# Changes to a nanobody against an addiction module antidote protein

A glutamate on a helix near the start of the target chain stood out at this site, because the starting nanobody met it with two tyrosines and a leucine. The target was an addiction module antidote protein, or possibly one domain of it.

Target sequence: MNKFKELLQEKGYTAYRLNKEHGIPTNTVNDLCNGKTAFSKIRVETALKLSQSLGMTIEEIYLYLYE

Starting nanobody (VHH): QVQLVESGGGLVQAGGSLRLSCAASGRGFRHYSVGWFRQAPGKEREIVGAIQSSTGSTYYADSVRGRVTISRDYAQNTVYLQMNSLKPEDTAVYYCAAFLGGLYSAILSESSYTYWGQGTQVTVSS

Predicted starting complex, target first:
Amino acid sequence: MNKFKELLQEKGYTAYRLNKEHGIPTNTVNDLCNGKTAFSKIRVETALKLSQSLGMTIEEIYLYLYE
Amino acid sequence: QVQLVESGGGLVQAGGSLRLSCAASGRGFRHYSVGWFRQAPGKEREIVGAIQSSTGSTYYADSVRGRVTISRDYAQNTVYLQMNSLKPEDTAVYYCAAFLGGLYSAILSESSYTYWGQGTQVTVSS
């Protein structure tokens, strides 16, 4: 399982919830979950929205995904 | 998935010291913030203190300020609660708890914590 998808599951989020509650486009989340897009390559603005949604700093998310 | 096991509880005289340990198993524990909570008989569970995952920054409740220290051994996947100058009112079951991430506001909220240990009894005799 992709680590980004695992992170979402740990936090109780789906692509639907992230879109509905935080305005993150569903296709952006799905592309991260299936590996089409790397978290290291997304726009900082998108990373910030994910940070706020997940209750983690961008650095914490990065270290979780890549360590 | 993270599993937490507390140890180090017991009976101690007032004015004494005790060190509790929270040993973790599971991948990625270094990314988890850890909080120590306690519940005295007939009382609601309360935060004692917490240590933030990436920075190691600590928070302590006013009721224990100056008497407790939280430390972390990343190599042993263990978090410690050192308690000094113990008082009878510190008698409680002590729990460690963890959650992924570490935004400061989240470490203070019991509802942020997703994994909990079984608890260890601390009894302080007068």

All structures and binding effects here were computed, and it would take experiments to confirm them. Numbering runs sequentially along each chain and follows no antibody scheme.

That glutamate was target E10. Nearby lay the target's helical residues L7, K11, E60, L63 and Y64, and its loop residues G55, M56, T57 and E67. Each step changed the parent, meaning the best design up to that point, and was compared with it.

## Step 1: G101->R + L103->V

Both changes fell in the binder's CDR3, where G101 grazed target M56 and E60, and L103 rested against target T57. This pair was predicted to underperform the parent. The variant could not be placed reliably, so its contacts were unknown. Arginine may have crowded the loop or valine may have fallen short of T57, and the step could not separate the two.

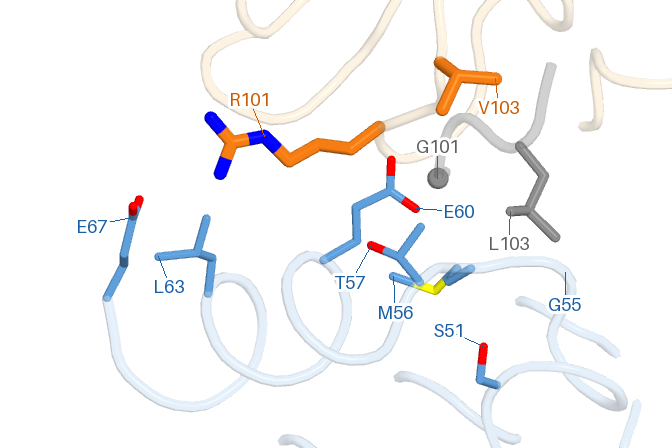
G101->R + L103->V near target M56, T57 and E60, with old side chains in gray, new ones in orange and target residues in blue. Dashes in these pictures mark polar contacts in a single prediction; only those that persist from model to model count as bonds in the text.

## Step 2: G101->D

Binder G101, with its light touch on target M56 and E60, was changed alone. With aspartate there, the binder was expected to grip the target less well. No dependable pose emerged. The acid may have been repelled by E60, but since the arginine variant also lost ground, a lack of room was the simpler guess.

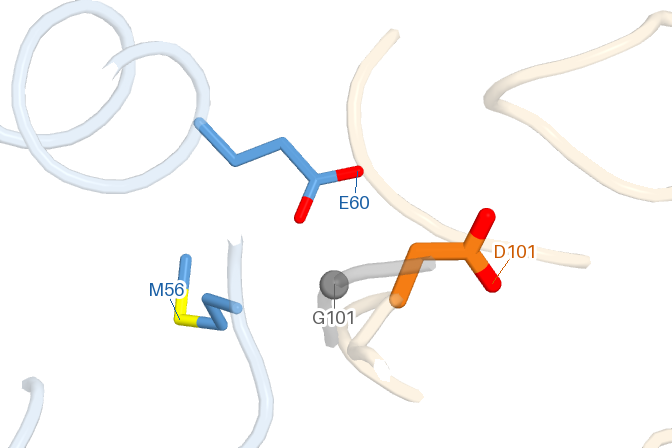
G101->D with target M56 and E60.

## Step 3: L100->D

Binder L100 in CDR3 nestled among target L7, E10, K11, M56 and Y64, and its backbone hydrogen-bonded to K11. Introducing aspartate gave looser predicted binding. The variant's position was uncertain, but a charged group would probably be costly to bury in this largely greasy patch, especially beside E10.

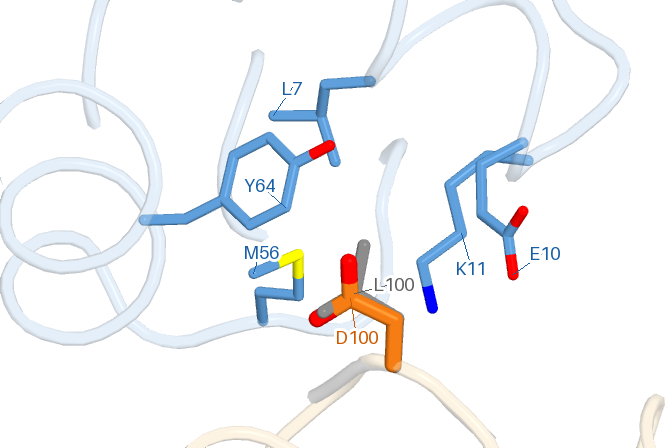
L100->D laid onto the parent's pose, with target L7, E10, K11, M56 and Y64.

## Step 4: Y115->E

Binder Y115 in CDR3 lay against target E10 and hydrogen-bonded to it. Once it became glutamate, the modelled interaction was undermined. There was no trustworthy pose to inspect, though replacing a hydrogen-bond donor with a negative charge next to E10 offered a likely explanation.

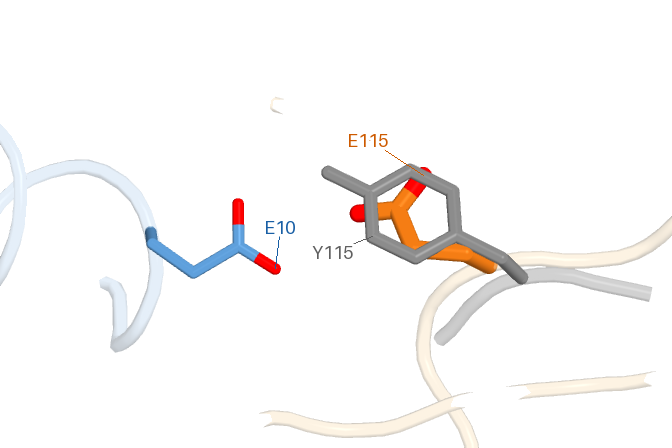
Y115->E with target E10.

## Step 5: Y32->L + Y115->F

Binder Y32 in CDR1 and Y115 each hydrogen-bonded to target E10. The double change stood below the parent in the predictions, and its placement was unresolved. Neither new side chain could donate a hydrogen bond, which may have left E10 short of partners. The cost could not be assigned to either change alone.

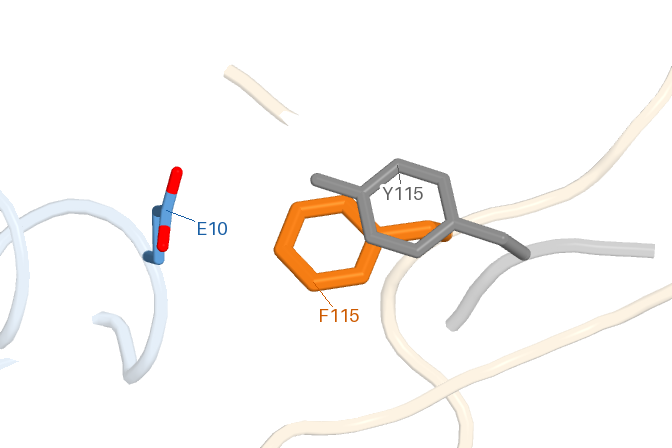
Y115->F, one of the two changes, with target E10.

## Step 6: I107->L

Binder I107 in CDR3 had no lasting contact with the target. With leucine, the computed grip was about the same. A swap between similar side chains away from the interface would plausibly matter little, although this variant also lacked a reliable pose. The parent was retained.

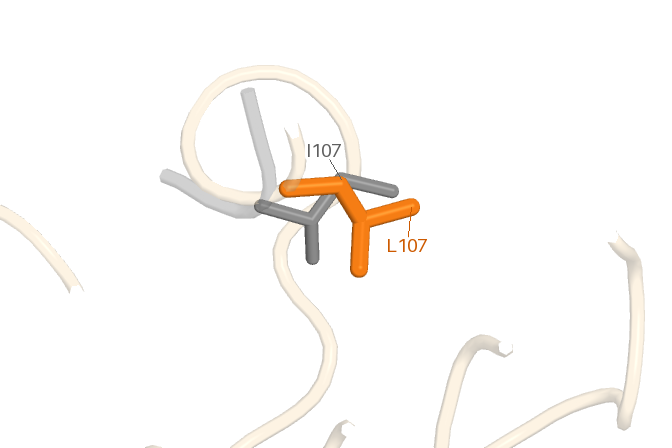
I107->L, with no target residue close enough to be drawn.

## Step 7: H31->K + G101->M

Binder H31 in CDR1 leaned on target L63 and Y64, while G101 skimmed target M56 and E60. Together, the changes loosened predicted binding, and no clear binding arrangement was found. Lysine may have been a poor substitute for a flat ring, or methionine may have been too bulky for position 101.

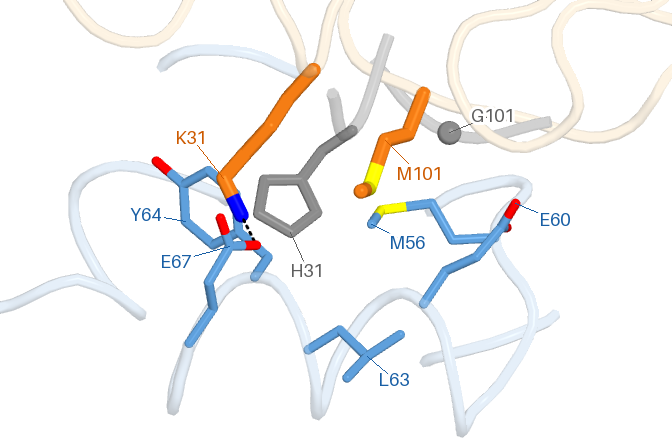
H31->K + G101->M with target M56, E60, L63, Y64 and E67.

## Step 8: Y32->I

This step changed only binder Y32, a hydrogen-bond partner of target E10. With isoleucine in place, the modelled interaction weakened. The pose was doubtful, but both aliphatic replacements tried here had now accompanied a decline, suggesting that the tyrosine's hydroxyl or ring mattered.

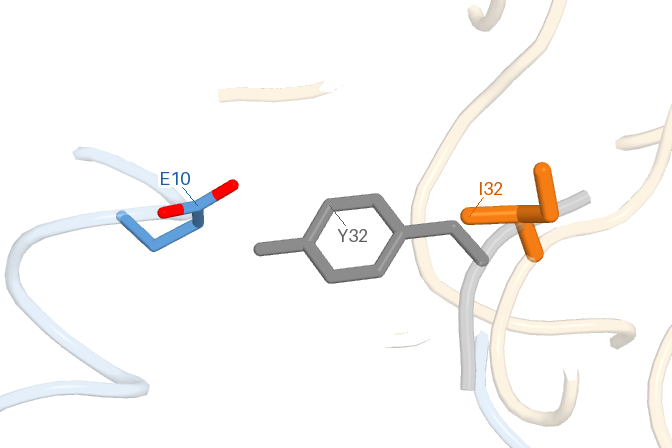
Y32->I with target E10.

## Step 9: Y115->L

Leucine replaced binder Y115, which offered target E10 both a ring and a hydrogen bond. The variant was predicted to fall behind the parent and had no settled position on the target. Leucine could supply a nonpolar surface, but it probably left the carboxylate of E10 less well satisfied.

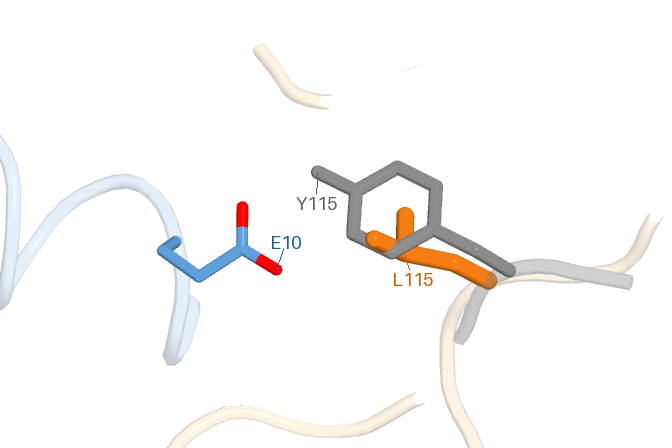
Y115->L with target E10.

## Step 10: S54->D + Y115->N

Binder S54 in CDR2 hydrogen-bonded to target E60, as Y115 did to target E10. With both replaced, the expected grip was poorer, and the contacts could not be read reliably. Aspartate may have been repelled by E60, while asparagine, though a donor, may have been too short to reach E10.

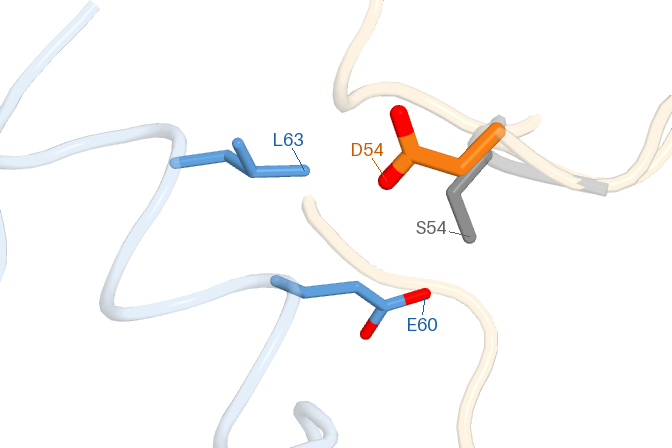
S54->D, one of the two changes, with target E60 and L63.

## Step 11: S54->R + Y115->R

The same binder positions, hydrogen-bonded to target E60 and E10 respectively, both received arginine. The result was tighter predicted binding, and this variant became the parent.

Binder R54 gave up the bond to E60, lay along target L63 and formed a salt bridge with target E67. R115 formed a salt bridge with E10, and binder T114 gained a hydrogen bond to E10, while L100 lost its packing against target K11. Long, positively charged side chains appeared to suit this acidic surface, although neither arginine was tested alone.

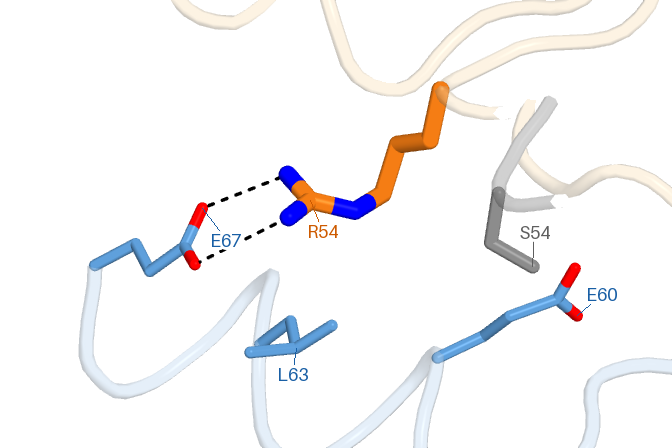
S54->R, one of the two changes, with target E60, L63 and E67.

## Step 12: G102->N

Binder G102 in CDR3 hydrogen-bonded through its backbone to target E60. Once it became asparagine, the computed interaction was weaker. N102 kept the backbone bond and added hydrogen bonding and packing with E60, but a salt bridge the parent had between binder R27 and target E6 disappeared. The local gain may have come at the price of a shifted fit elsewhere.

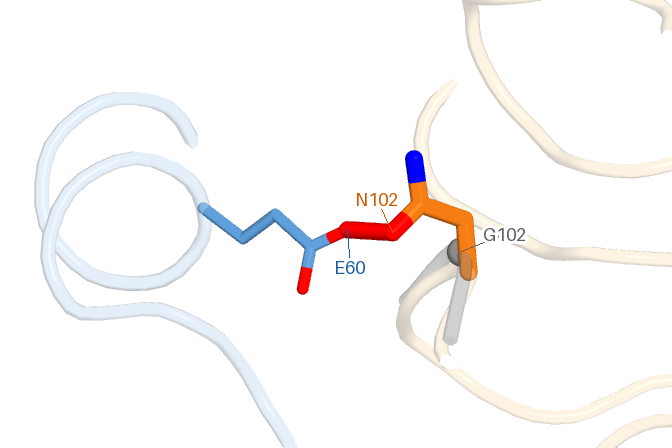
G102->N with target E60.

## Step 13: F99->V

Binder F99, next to L100 in CDR3, made no persistent target contact. The valine variant was predicted to outperform the parent and replaced it. V99 only brushed target K11, but binder L103 gained packing against target M56. Removing the bulky ring may have let the loop settle closer to the target.

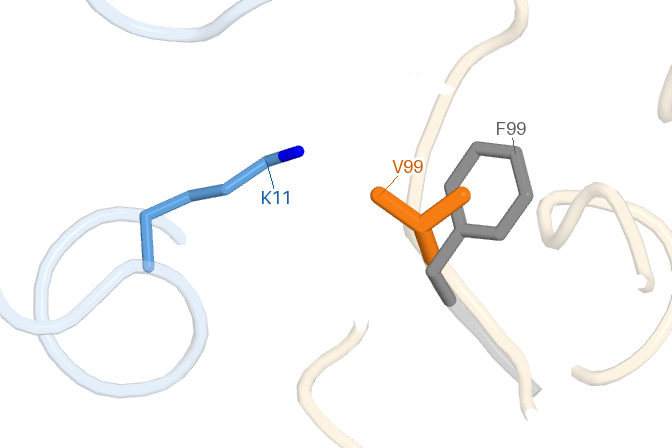
F99->V with target K11.

## Step 14: Q52->K

Binder Q52 in CDR2 did not consistently touch the target. With lysine, the predicted grip was essentially unchanged, and the parent stayed. K52 found no steady partner either, suggesting that extra positive charge did little unless it reached an acid.

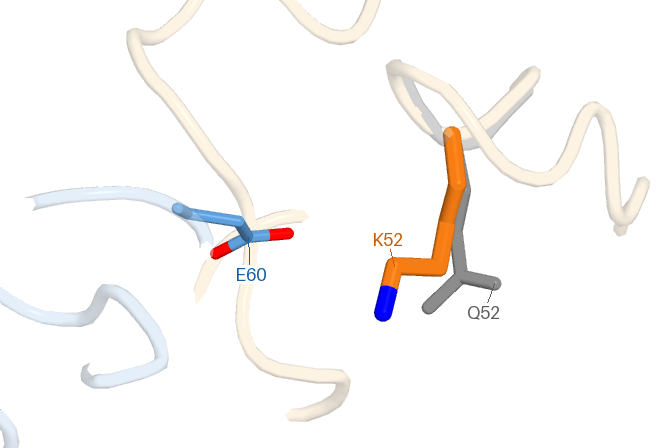
Q52->K with target E60.

## Step 15: G102->A + R115->Y

Binder G102 held its backbone bond to target E60, and R115 its salt bridge to target E10. Introducing alanine and restoring tyrosine gave much looser predicted binding.

A102 kept the E60 bond and added a backbone-to-backbone hydrogen bond with target G55. Y115 again lay against E10 and hydrogen-bonded to it, but the salt bridge and binder T114's bond to E10 were gone. The weaker hold on E10, a strained loop at 102, or both could have been responsible.

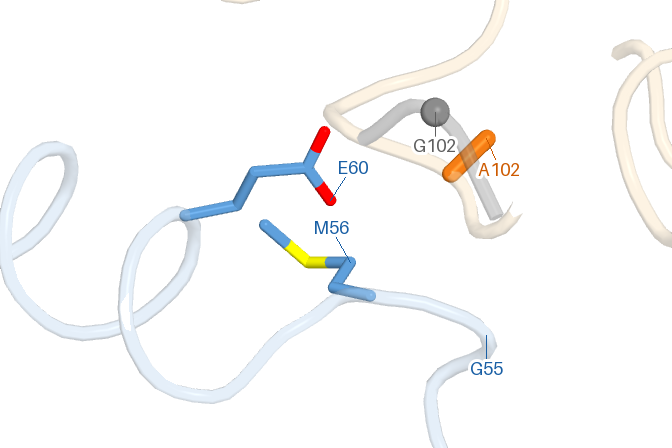
G102->A, one of the two changes, with target G55, M56 and E60.

## Step 16: G101->R

In this parent, binder G101 lightly touched target G55, M56 and E60. Once arginine alone was introduced, the modelled interaction was severely undermined, and no credible pose remained. Acidic, nonpolar and basic replacements had all appeared in poorer variants, which pointed to limited space or a backbone shape that needed glycine.

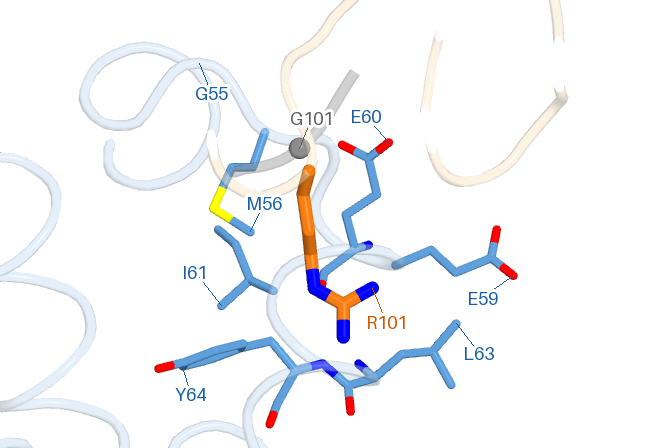
G101->R laid onto the parent's pose, with target residues including G55, M56, E60 and Y64.

## Step 17: S53->I

Binder S53 in CDR2 made only glancing contact with target E60. The isoleucine variant was predicted to outperform the parent by a wide margin, and the change was kept. I53 had no stable target contact, so the contacts did not explain the gain. An effect on the shape of CDR2 was possible but untested.

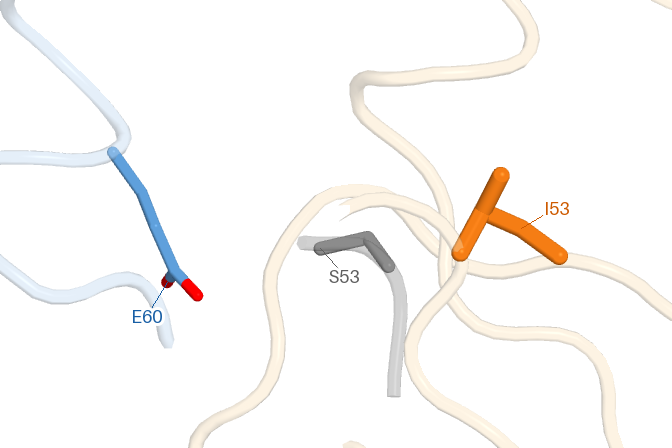
S53->I with target E60.

## The resulting design

The best design carried S53->I + S54->R + F99->V + Y115->R. It was predicted to bind far better than the starting nanobody, with moderate confidence in the modelled interface.

Final sequence: QVQLVESGGGLVQAGGSLRLSCAASGRGFRHYSVGWFRQAPGKEREIVGAIQIRTGSTYYADSVRGRVTISRDYAQNTVYLQMNSLKPEDTAVYYCAAVLGGLYSAILSESSYTRWGQGTQVTVSS

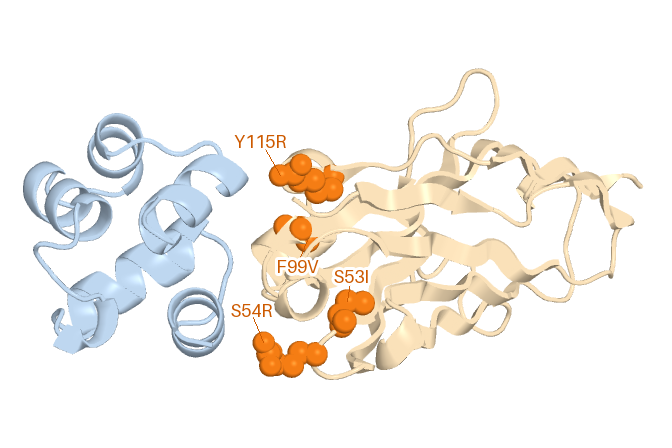
The whole final complex, with the target in pale blue, the binder in pale orange and side chains that differ from the start as orange spheres.

## What the predictions favored at this site

The predictions favored long, basic side chains and hydrogen-bond donors facing the target's acids. Target E10 was held by binder Y32, T114 and R115, and target E67 by binder R30 and R54. The arginines at 54 and 115 earned their place as a pair.

Between those acids, the models favored close packing, with binder L100 against target E10, M56 and Y64, and its backbone bonded to K11. Binder H31 met target Y64, R54 met L63, and L103 covered G55, M56 and T57, with binder A106 also against G55. Glycine was preferred at binder positions 101 and 102, the latter offering its backbone to target E60. Valine at 99 and isoleucine at 53 probably helped indirectly.

The predictions argued against acids at binder positions 100 and 115, and less conclusively at 54. They also disfavored aliphatic replacements for the E10 partners at 32 and 115, and any of the side chains tried at 101 or 102, even where those added local contacts.